User: How can a nanobody grip a surface that mixes charged side chains, hydrophobic patches and exposed backbone? The target is hypoxanthine phosphoribosyltransferase.

Target sequence: MERDLQKVLIAEEEIRIKVRELGEIITRDYQGQELLVVGILKGSVVFMGDLIREIKLPLQIDFMEVSSYGGKTTESSGAVRILKDLERNVEGQNILIVEDIIDTGLTLSYLLDILRARKPGSIKVCTFLNKPSRRKVNLQADYNGYDIPDEFVVGYGLDYGEHYRNLPYVAVLKPEMYT

Starting nanobody: QVQLVETGGGLVQPGGSLRLSCTASGFTFDDYYYRWVRQAPGKGLEWLSGILVSTGSTTYADSVKGRFTISRDNAKNTLYLQMNSLQPDDTAVYFCAAYELWYDDDGYWVISPSYWGQGTQVTVSS

Backbone model:
């Protein structure tokens, strides 16, 4: 795995410090409020696991997972099948969506449209990584870990071909691995 | 084929009002989510407001709450956006967009691709 990497972009200790920072901010912002944390599978699982242990409030967790629908190509239709939806009615609840990375923002914008239609009390977004140069929609996270350059990153839940998710850091994948 | 056609754009002075219309046809499923989205020159798409047909539930972006109102007329298959207190930074192409929703044979919730109108230009200028 390490031989496939060009460089480490965010070290394990840096991640730990940032996640604690985010947890403290979210704890202050939601003090005295109910909180539902929603992870977007599969990439958010590592970040969310660390983040919720740093949010010092009673909270509930849930997940969503989506896939392409009706074809072999992800570009063909844009129709999505919700493989895992939320388990309960979210009307009036404070939702914090947790993502591993936001680049174009298209998928997240789509999920936000769906969730807004369910009349939550509030909905906010926390992302660990942000590629603002890739953005196609007017979307900003309410809580942001790192802005990163437009490089192909893996680790800390991020994958290529279901590999590298378990790296304890964020690294840039060598171009020959994905071209 | 789902088709969406926007009308009602134009030139308006600051502080003015416009009502946009979006006429829809060709839907095959029982539930739909409509939205209004705009694109200012050189900018990305900005979601403004949405309505879920099955519940009538409406939501708004913070940038337009209190100024814009989404509504629909089921008999005419028409979606509206009432825009009040318009300012120059509201200048954009305004799109009506929709998707259809259904449960597949396995009970999974499926969402169609987004269908888009051609857009209507709104210009706010003194």
């Amino acid at each position: 795995m390490e031989r496939d990497l060009q460089k480490v972009l965010i070290a394990e200790e840096e991640i730990r410090i940032k996640v604690r920072e985010l947890g403290e901010i979210i704890t202050r912002d939601y003090q005295g409020q109910e909180l539902l944390v929603v992870g977007i599978l599969k990439g958010s699982v590592v970040f969310m696991g660390d983040l919720i242990r740093e949010i010092k409030l009673p909270l509930q967790i849930d997940f969503m997972e989506v896939s392409s629908y009706g074809g072999k190509t992800t570009e063909s239709s844009g129709a999505v099948r919700i493989l895992k939806d939320l388990e309960r009615n979210v009307e009036g609840q404070n939702i914090l969506i947790v993502e591993d990375i936001i680049d174009t923002g298209l998928t997240l914008s789509y999920l936000l449209d769906i969730l807004r239609a369910r009349k939550p009390g509030s909905i906010k977004v926390c992302t660990f990584l942000n590629k603002p140069s890739r953005r196609k929609v007017n979307l900003q996270a309410d809580y942001n870990g790192y802005d990163i350059p437009d490089e192909f990153v893996v680790g800390y839940g991020l994958d290529y071909g279901e590999h590298y998710r378990n790296l304890p850091y964020v690294a840039v994948l060598k171009p020959e691995m994905y071209t | 084929q789902v088709q969406l056609v926007e009308t009602g754009g134009g030139l308006v002075q600051p502080g003015g009002s416009l009502r946009l219309s979006c006429t829809a046809s060709g839907f095959t499923f029982d539930d739909y989510y409509y939205r209004w989205v705009r694109q200012a020159p050189g900018k990305g798409l900005e979601w403004l407001s949405g309505i879920l047909v099955s519940t009538g539930s409406t939501t708004y972006a913070d940038s337009v709450k209190g100024r814009f109102t989404i509504s629909r007329d089921n008999a005419k298959n028409t979606l509206y956006l009432q825009m009040n207190s318009l300012q120059p930074d509201d200048t954009a192409v305004y799109f009506c967009a929709a998707y259809e929703l259904w449960y597949d044979d396995d009970g999974y919730w499926v969402i169609s691709p987004s269908y888009w109108g051609q857009g209507t230009q709104v210009t706010v200028s003194s």

Expert: It has to cover the hydrophobic patches while finding partners for the polar groups it buries. In the starting design, CDR3 hydrogen-bonds to the backbone of a target strand at V80 and I82, while all three CDRs reach the target helix carrying D113 and A117. Numbering is sequential along each chain, with no antibody scheme. Structures and binding changes alike are computed by a prediction model, and none is measured.

User: What does Y99R do in the binder's CDR3?

Expert: Y99R is predicted to bind far better and becomes the reference, the design that later substitutions build on. The tyrosine lies against target Y110, D113 and I114. Arginine gives up I114 but keeps the other two, adding a salt bridge to D113 and a hydrogen bond to target S109. A long side chain with a positive tip appears to suit this acidic spot on the helix.

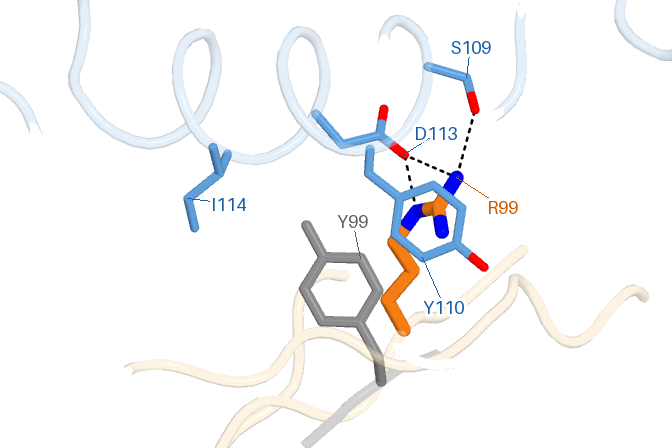
Binder Y99R beside target S109, Y110, D113 and I114, with the old side chain gray, the new one orange and target residues blue. Only one of the repeated predictions is pictured each time, with dashes for its possible hydrogen bonds; some don't hold up in repeat predictions, and the text doesn't count them.

User: What about methionine there?

Expert: With R99M, predicted binding is greatly reduced. Methionine still touches target Y110, but the bonds to S109 and D113 disappear, and binder D104 loses contact with target Y69. Length alone seems a poor replacement for arginine's charged end.

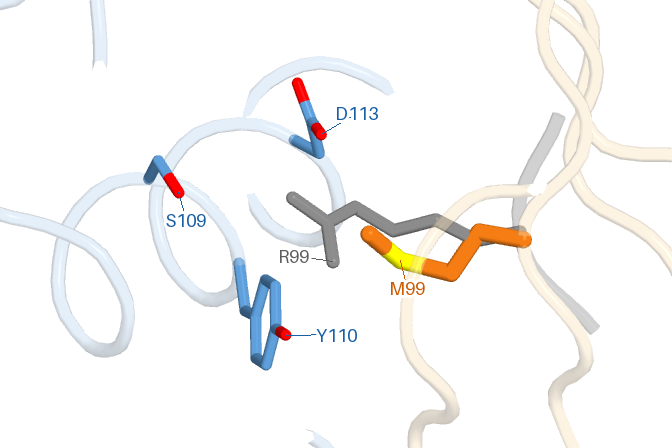
Binder R99M beside target S109, Y110 and D113.

User: And I111M, further along CDR3?

Expert: I111M is predicted to bind far worse. The isoleucine pairs its backbone with target V80 and rests against target I82, Y110 and I114, bridging strand and helix. With methionine, the model cannot place the binder reliably. A flexible, unbranched chain may fit this patch poorly, but there are no trustworthy new contacts to check.

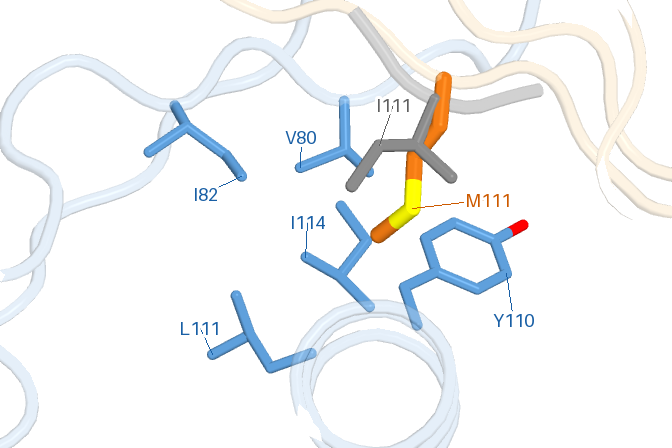
Binder I111M among target V80, I82, Y110, L111 and I114.

User: How does the CDR3 substitution D104N fare?

Expert: The predicted effect of D104N is strongly negative. Aspartate forms a salt bridge with target R81 and touches target Y69, whereas the asparagine design has no dependable binding arrangement. Since the two side chains are nearly the same size, the lost charge is the likely cause.

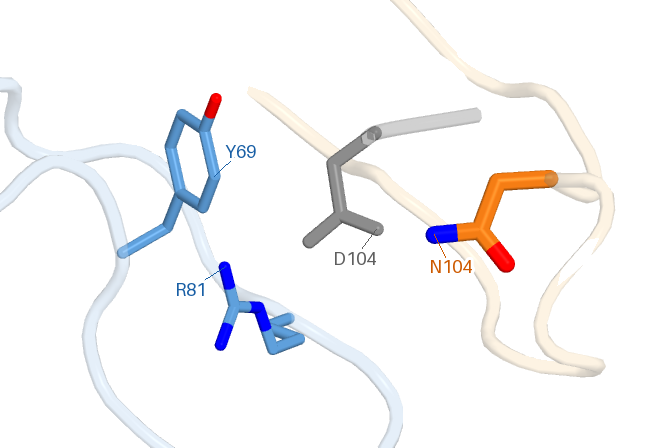
Binder D104N laid onto the reference pose, beside target Y69 and R81.

User: What happens with Y108T in the same loop?

Expert: Y108T is much less likely to bind, by the model. Tyrosine lies against R81 and L83 on the target strand, and with threonine the binder's placement becomes uncertain. The short side chain probably cannot cover what the ring does.

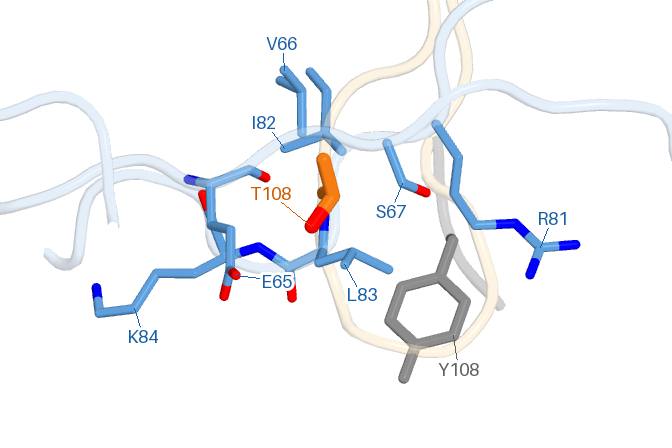
Binder Y108T overlaid on the reference pose, near target R81, I82 and L83.

User: And proline at that position?

Expert: Y108P is also predicted to bind far worse, again without a reliable pose. Proline restricts the backbone, but both substitutions remove the ring from target R81 and L83, which is the simpler explanation.

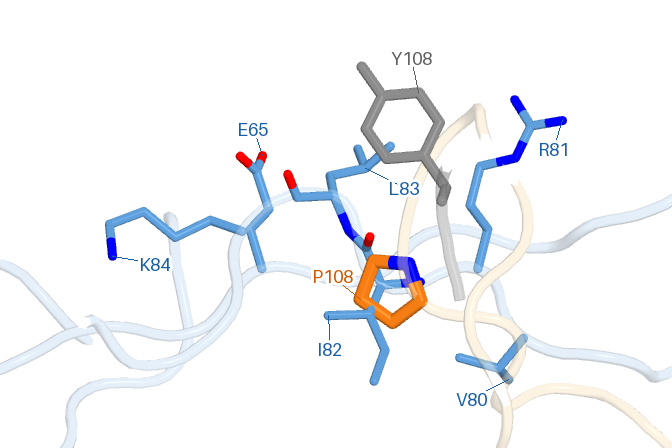
Binder Y108P overlaid on the reference pose, near target V80, R81, I82 and L83.

User: What does S112Y do in CDR3?

Expert: S112Y reduces predicted binding. Serine only grazes target A79 and Y110. Tyrosine makes fuller contact with A79, but binder D104 loses its contact with target Y69. The added bulk may shift the loop at a cost greater than the local gain.

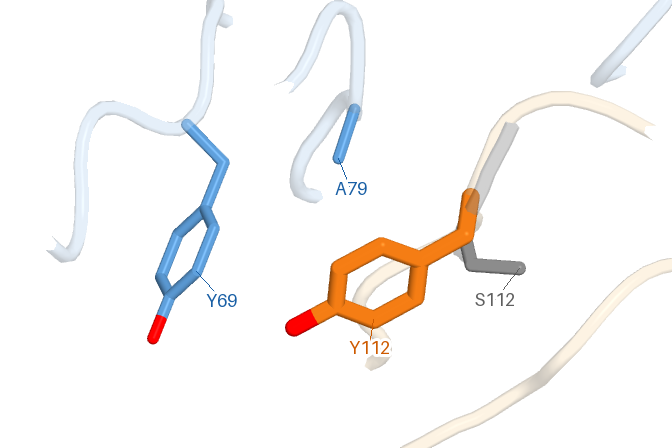
Binder S112Y beside target Y69 and A79.

User: What about Y32V in CDR1?

Expert: Y32V improves predicted binding, and joins Y99R in the new reference. Neither tyrosine nor valine touches the target consistently here, so the contacts do not explain the gain. An indirect effect on loop shape is possible.

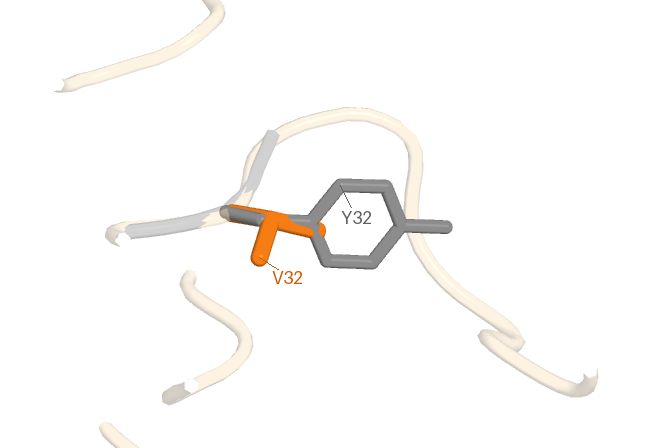
Binder Y32V, with no target residue close enough to be drawn.

User: Back in CDR3, how does V110F compare?

Expert: The predicted effect of V110F is negative. Valine touches target Y69, and phenylalanine reaches target R81 as well. However, binder W102 and D104 both lose Y69, and binder P113 loses target A79. The larger ring seems to gain its contact by displacing other parts of the loop.

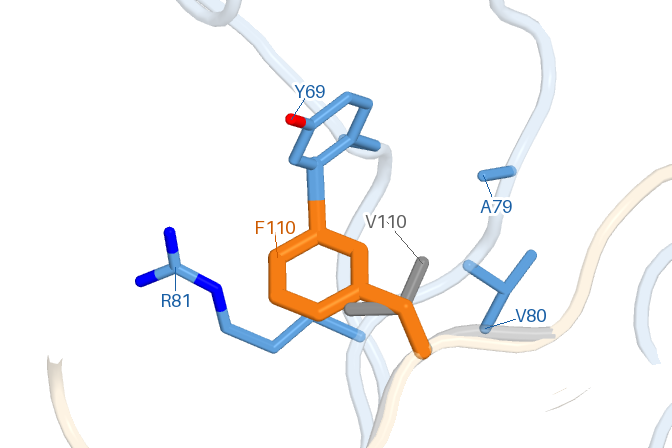
Binder V110F beside target Y69, A79, V80 and R81.

User: And W109L, next door?

Expert: W109L is predicted to bind better and is carried forward in the reference. Like tryptophan, leucine rests on target I82 and shares a backbone hydrogen bond with it, although binder D104 no longer touches target Y69. The large ring appears unnecessary, but the contacts leave leucine's advantage unexplained.

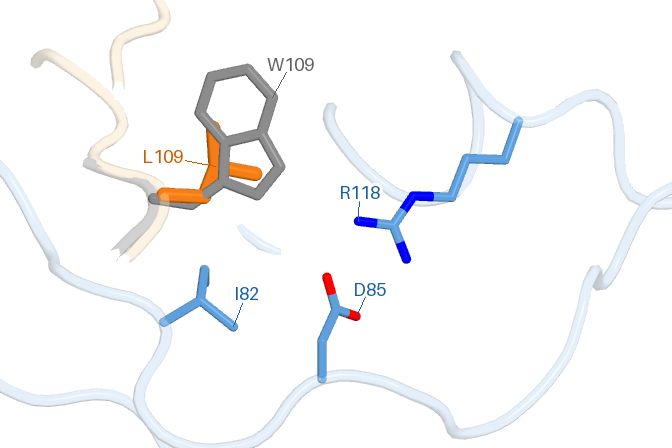
Binder W109L near target I82, D85 and R118.

User: What does I111L do to this reference?

Expert: Predicted binding is essentially unchanged by I111L, so isoleucine stays. Leucine keeps the backbone bond to target V80 and the contacts with target I82, Y110 and I114, though binder L101 loses I114. Another branched hydrophobic side chain of equal size seems to serve about as well.

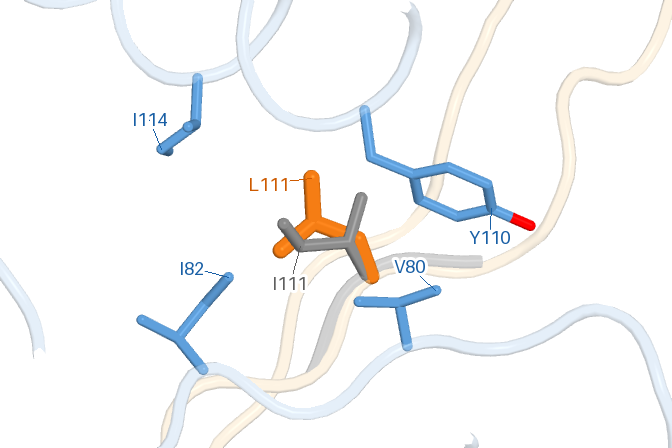
Binder I111L among target V80, I82, Y110 and I114.

User: How about Y33T in CDR1?

Expert: The Y33T design is less likely to bind, by the model. Tyrosine lies on D113 and A117 of the target helix, while threonine only brushes those residues and I114. It is probably too short to fill the gap.

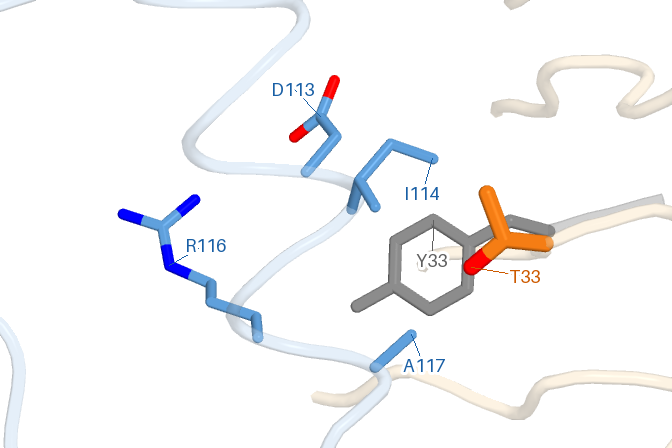
Binder Y33T facing target D113, I114, R116 and A117.

User: What if binder I111 becomes tyrosine?

Expert: I111Y is predicted to bind worse. The backbone bond to target V80 survives, as do contacts with I82 and I114, but target Y110 is lost. Elsewhere, binder D104 gains target Y69, binder V110 gains target R81, and binder L101 loses target I114. This suggests that the loop rearranges around a ring too bulky for the spot.

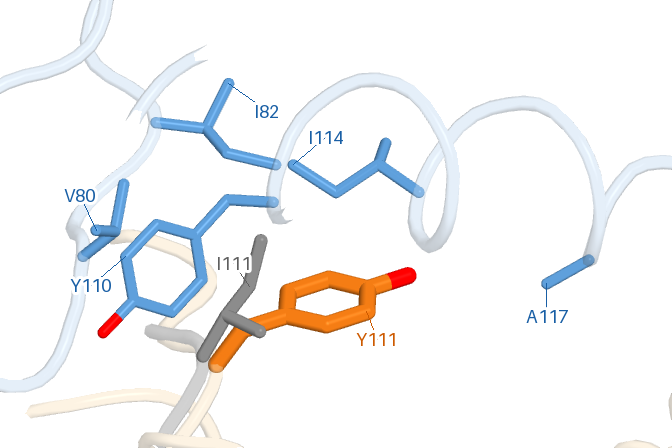
Binder I111Y among target V80, I82, Y110, I114 and A117.

User: And alanine in place of binder R99?

Expert: R99A has a negative predicted effect. Arginine's contacts with target S109, Y110 and D113 vanish, and alanine makes no lasting ones. Binder L101 and I111 also lose target I114 and Y110, respectively, so arginine may help hold CDR3 against the helix.

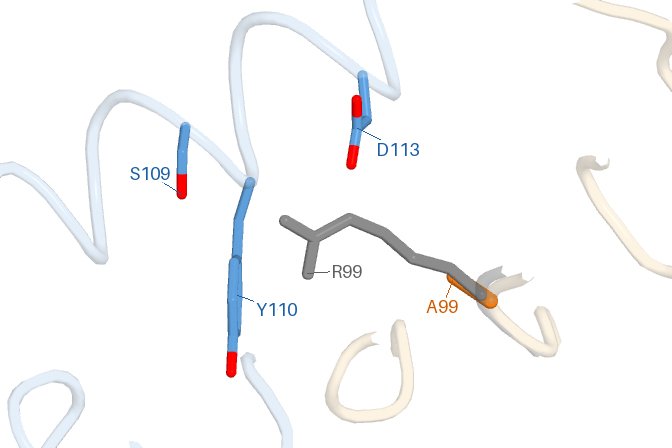
Binder R99A beside target S109, Y110 and D113.

User: What comes of F29Y in CDR1?

Expert: F29Y leaves predicted binding about the same, and the reference keeps phenylalanine. Neither ring has a persistent contact with the target. Binder D104 regains target Y69, with no evident benefit.

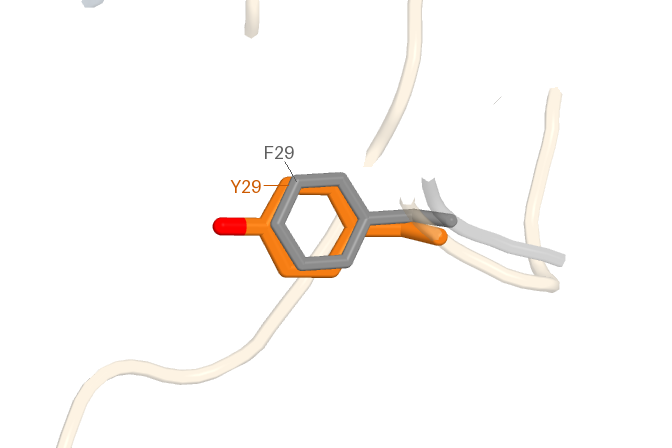
Binder F29Y, with no target residue near enough to be drawn.

User: How does the binder fare with R99S?

Expert: Predicted binding is reduced with R99S. Serine keeps none of arginine's contacts with target S109, Y110 and D113, and binder L101 and I111 again lose target I114 and Y110. Serine can form hydrogen bonds, but presumably lacks the reach and charge needed here.

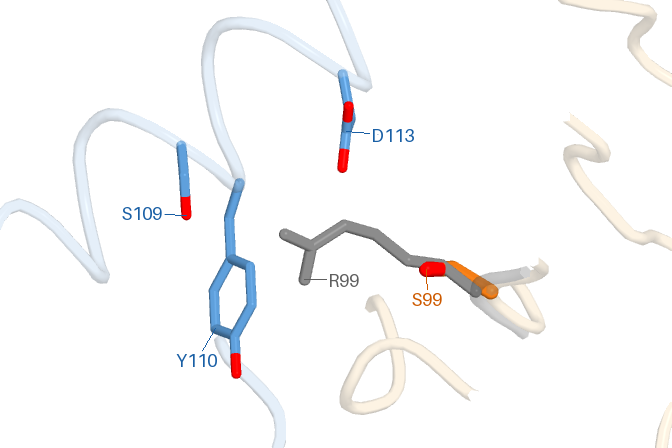
Binder R99S beside target S109, Y110 and D113.

User: Which design is best overall?

Expert: The one combining Y32V, Y99R and W109L. It is predicted to bind far better than the start, and its interface is modelled with confidence.

Final sequence: QVQLVETGGGLVQPGGSLRLSCTASGFTFDDVYYRWVRQAPGKGLEWLSGILVSTGSTTYADSVKGRFTISRDNAKNTLYLQMNSLQPDDTAVYFCAARELWYDDDGYLVISPSYWGQGTQVTVSS

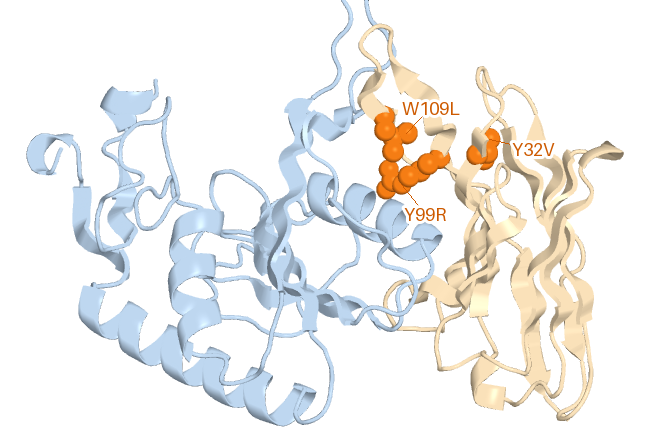
The final complex, with the target pale blue, the binder pale orange and the side chains changed by Y32V, Y99R and W109L as orange spheres.

User: So what does this target want from a binder?

Expert: The predictions favor matched charges around a hydrophobic center. The binder does best with arginine at 99, reaching target D113 and S109, and aspartate at 104, facing target R81. Position 111 favors isoleucine or leucine against target I82, Y110 and I114. Tyrosine is preferred at binder 108, over target R81 and L83, and at binder 33, over target D113 and A117. Binder 109 and 111 pair with the strand's backbone, and leucine outperforms tryptophan at 109. Valine is favored at binder 32, for no clear structural reason.

The predictions argue against removing either charge, giving up the rings at binder 33 and 108, or placing methionine or tyrosine at 111. They also disfavor the aromatic substitutions at binder 110 and 112, where a contact gained locally comes with contacts lost elsewhere in the loop.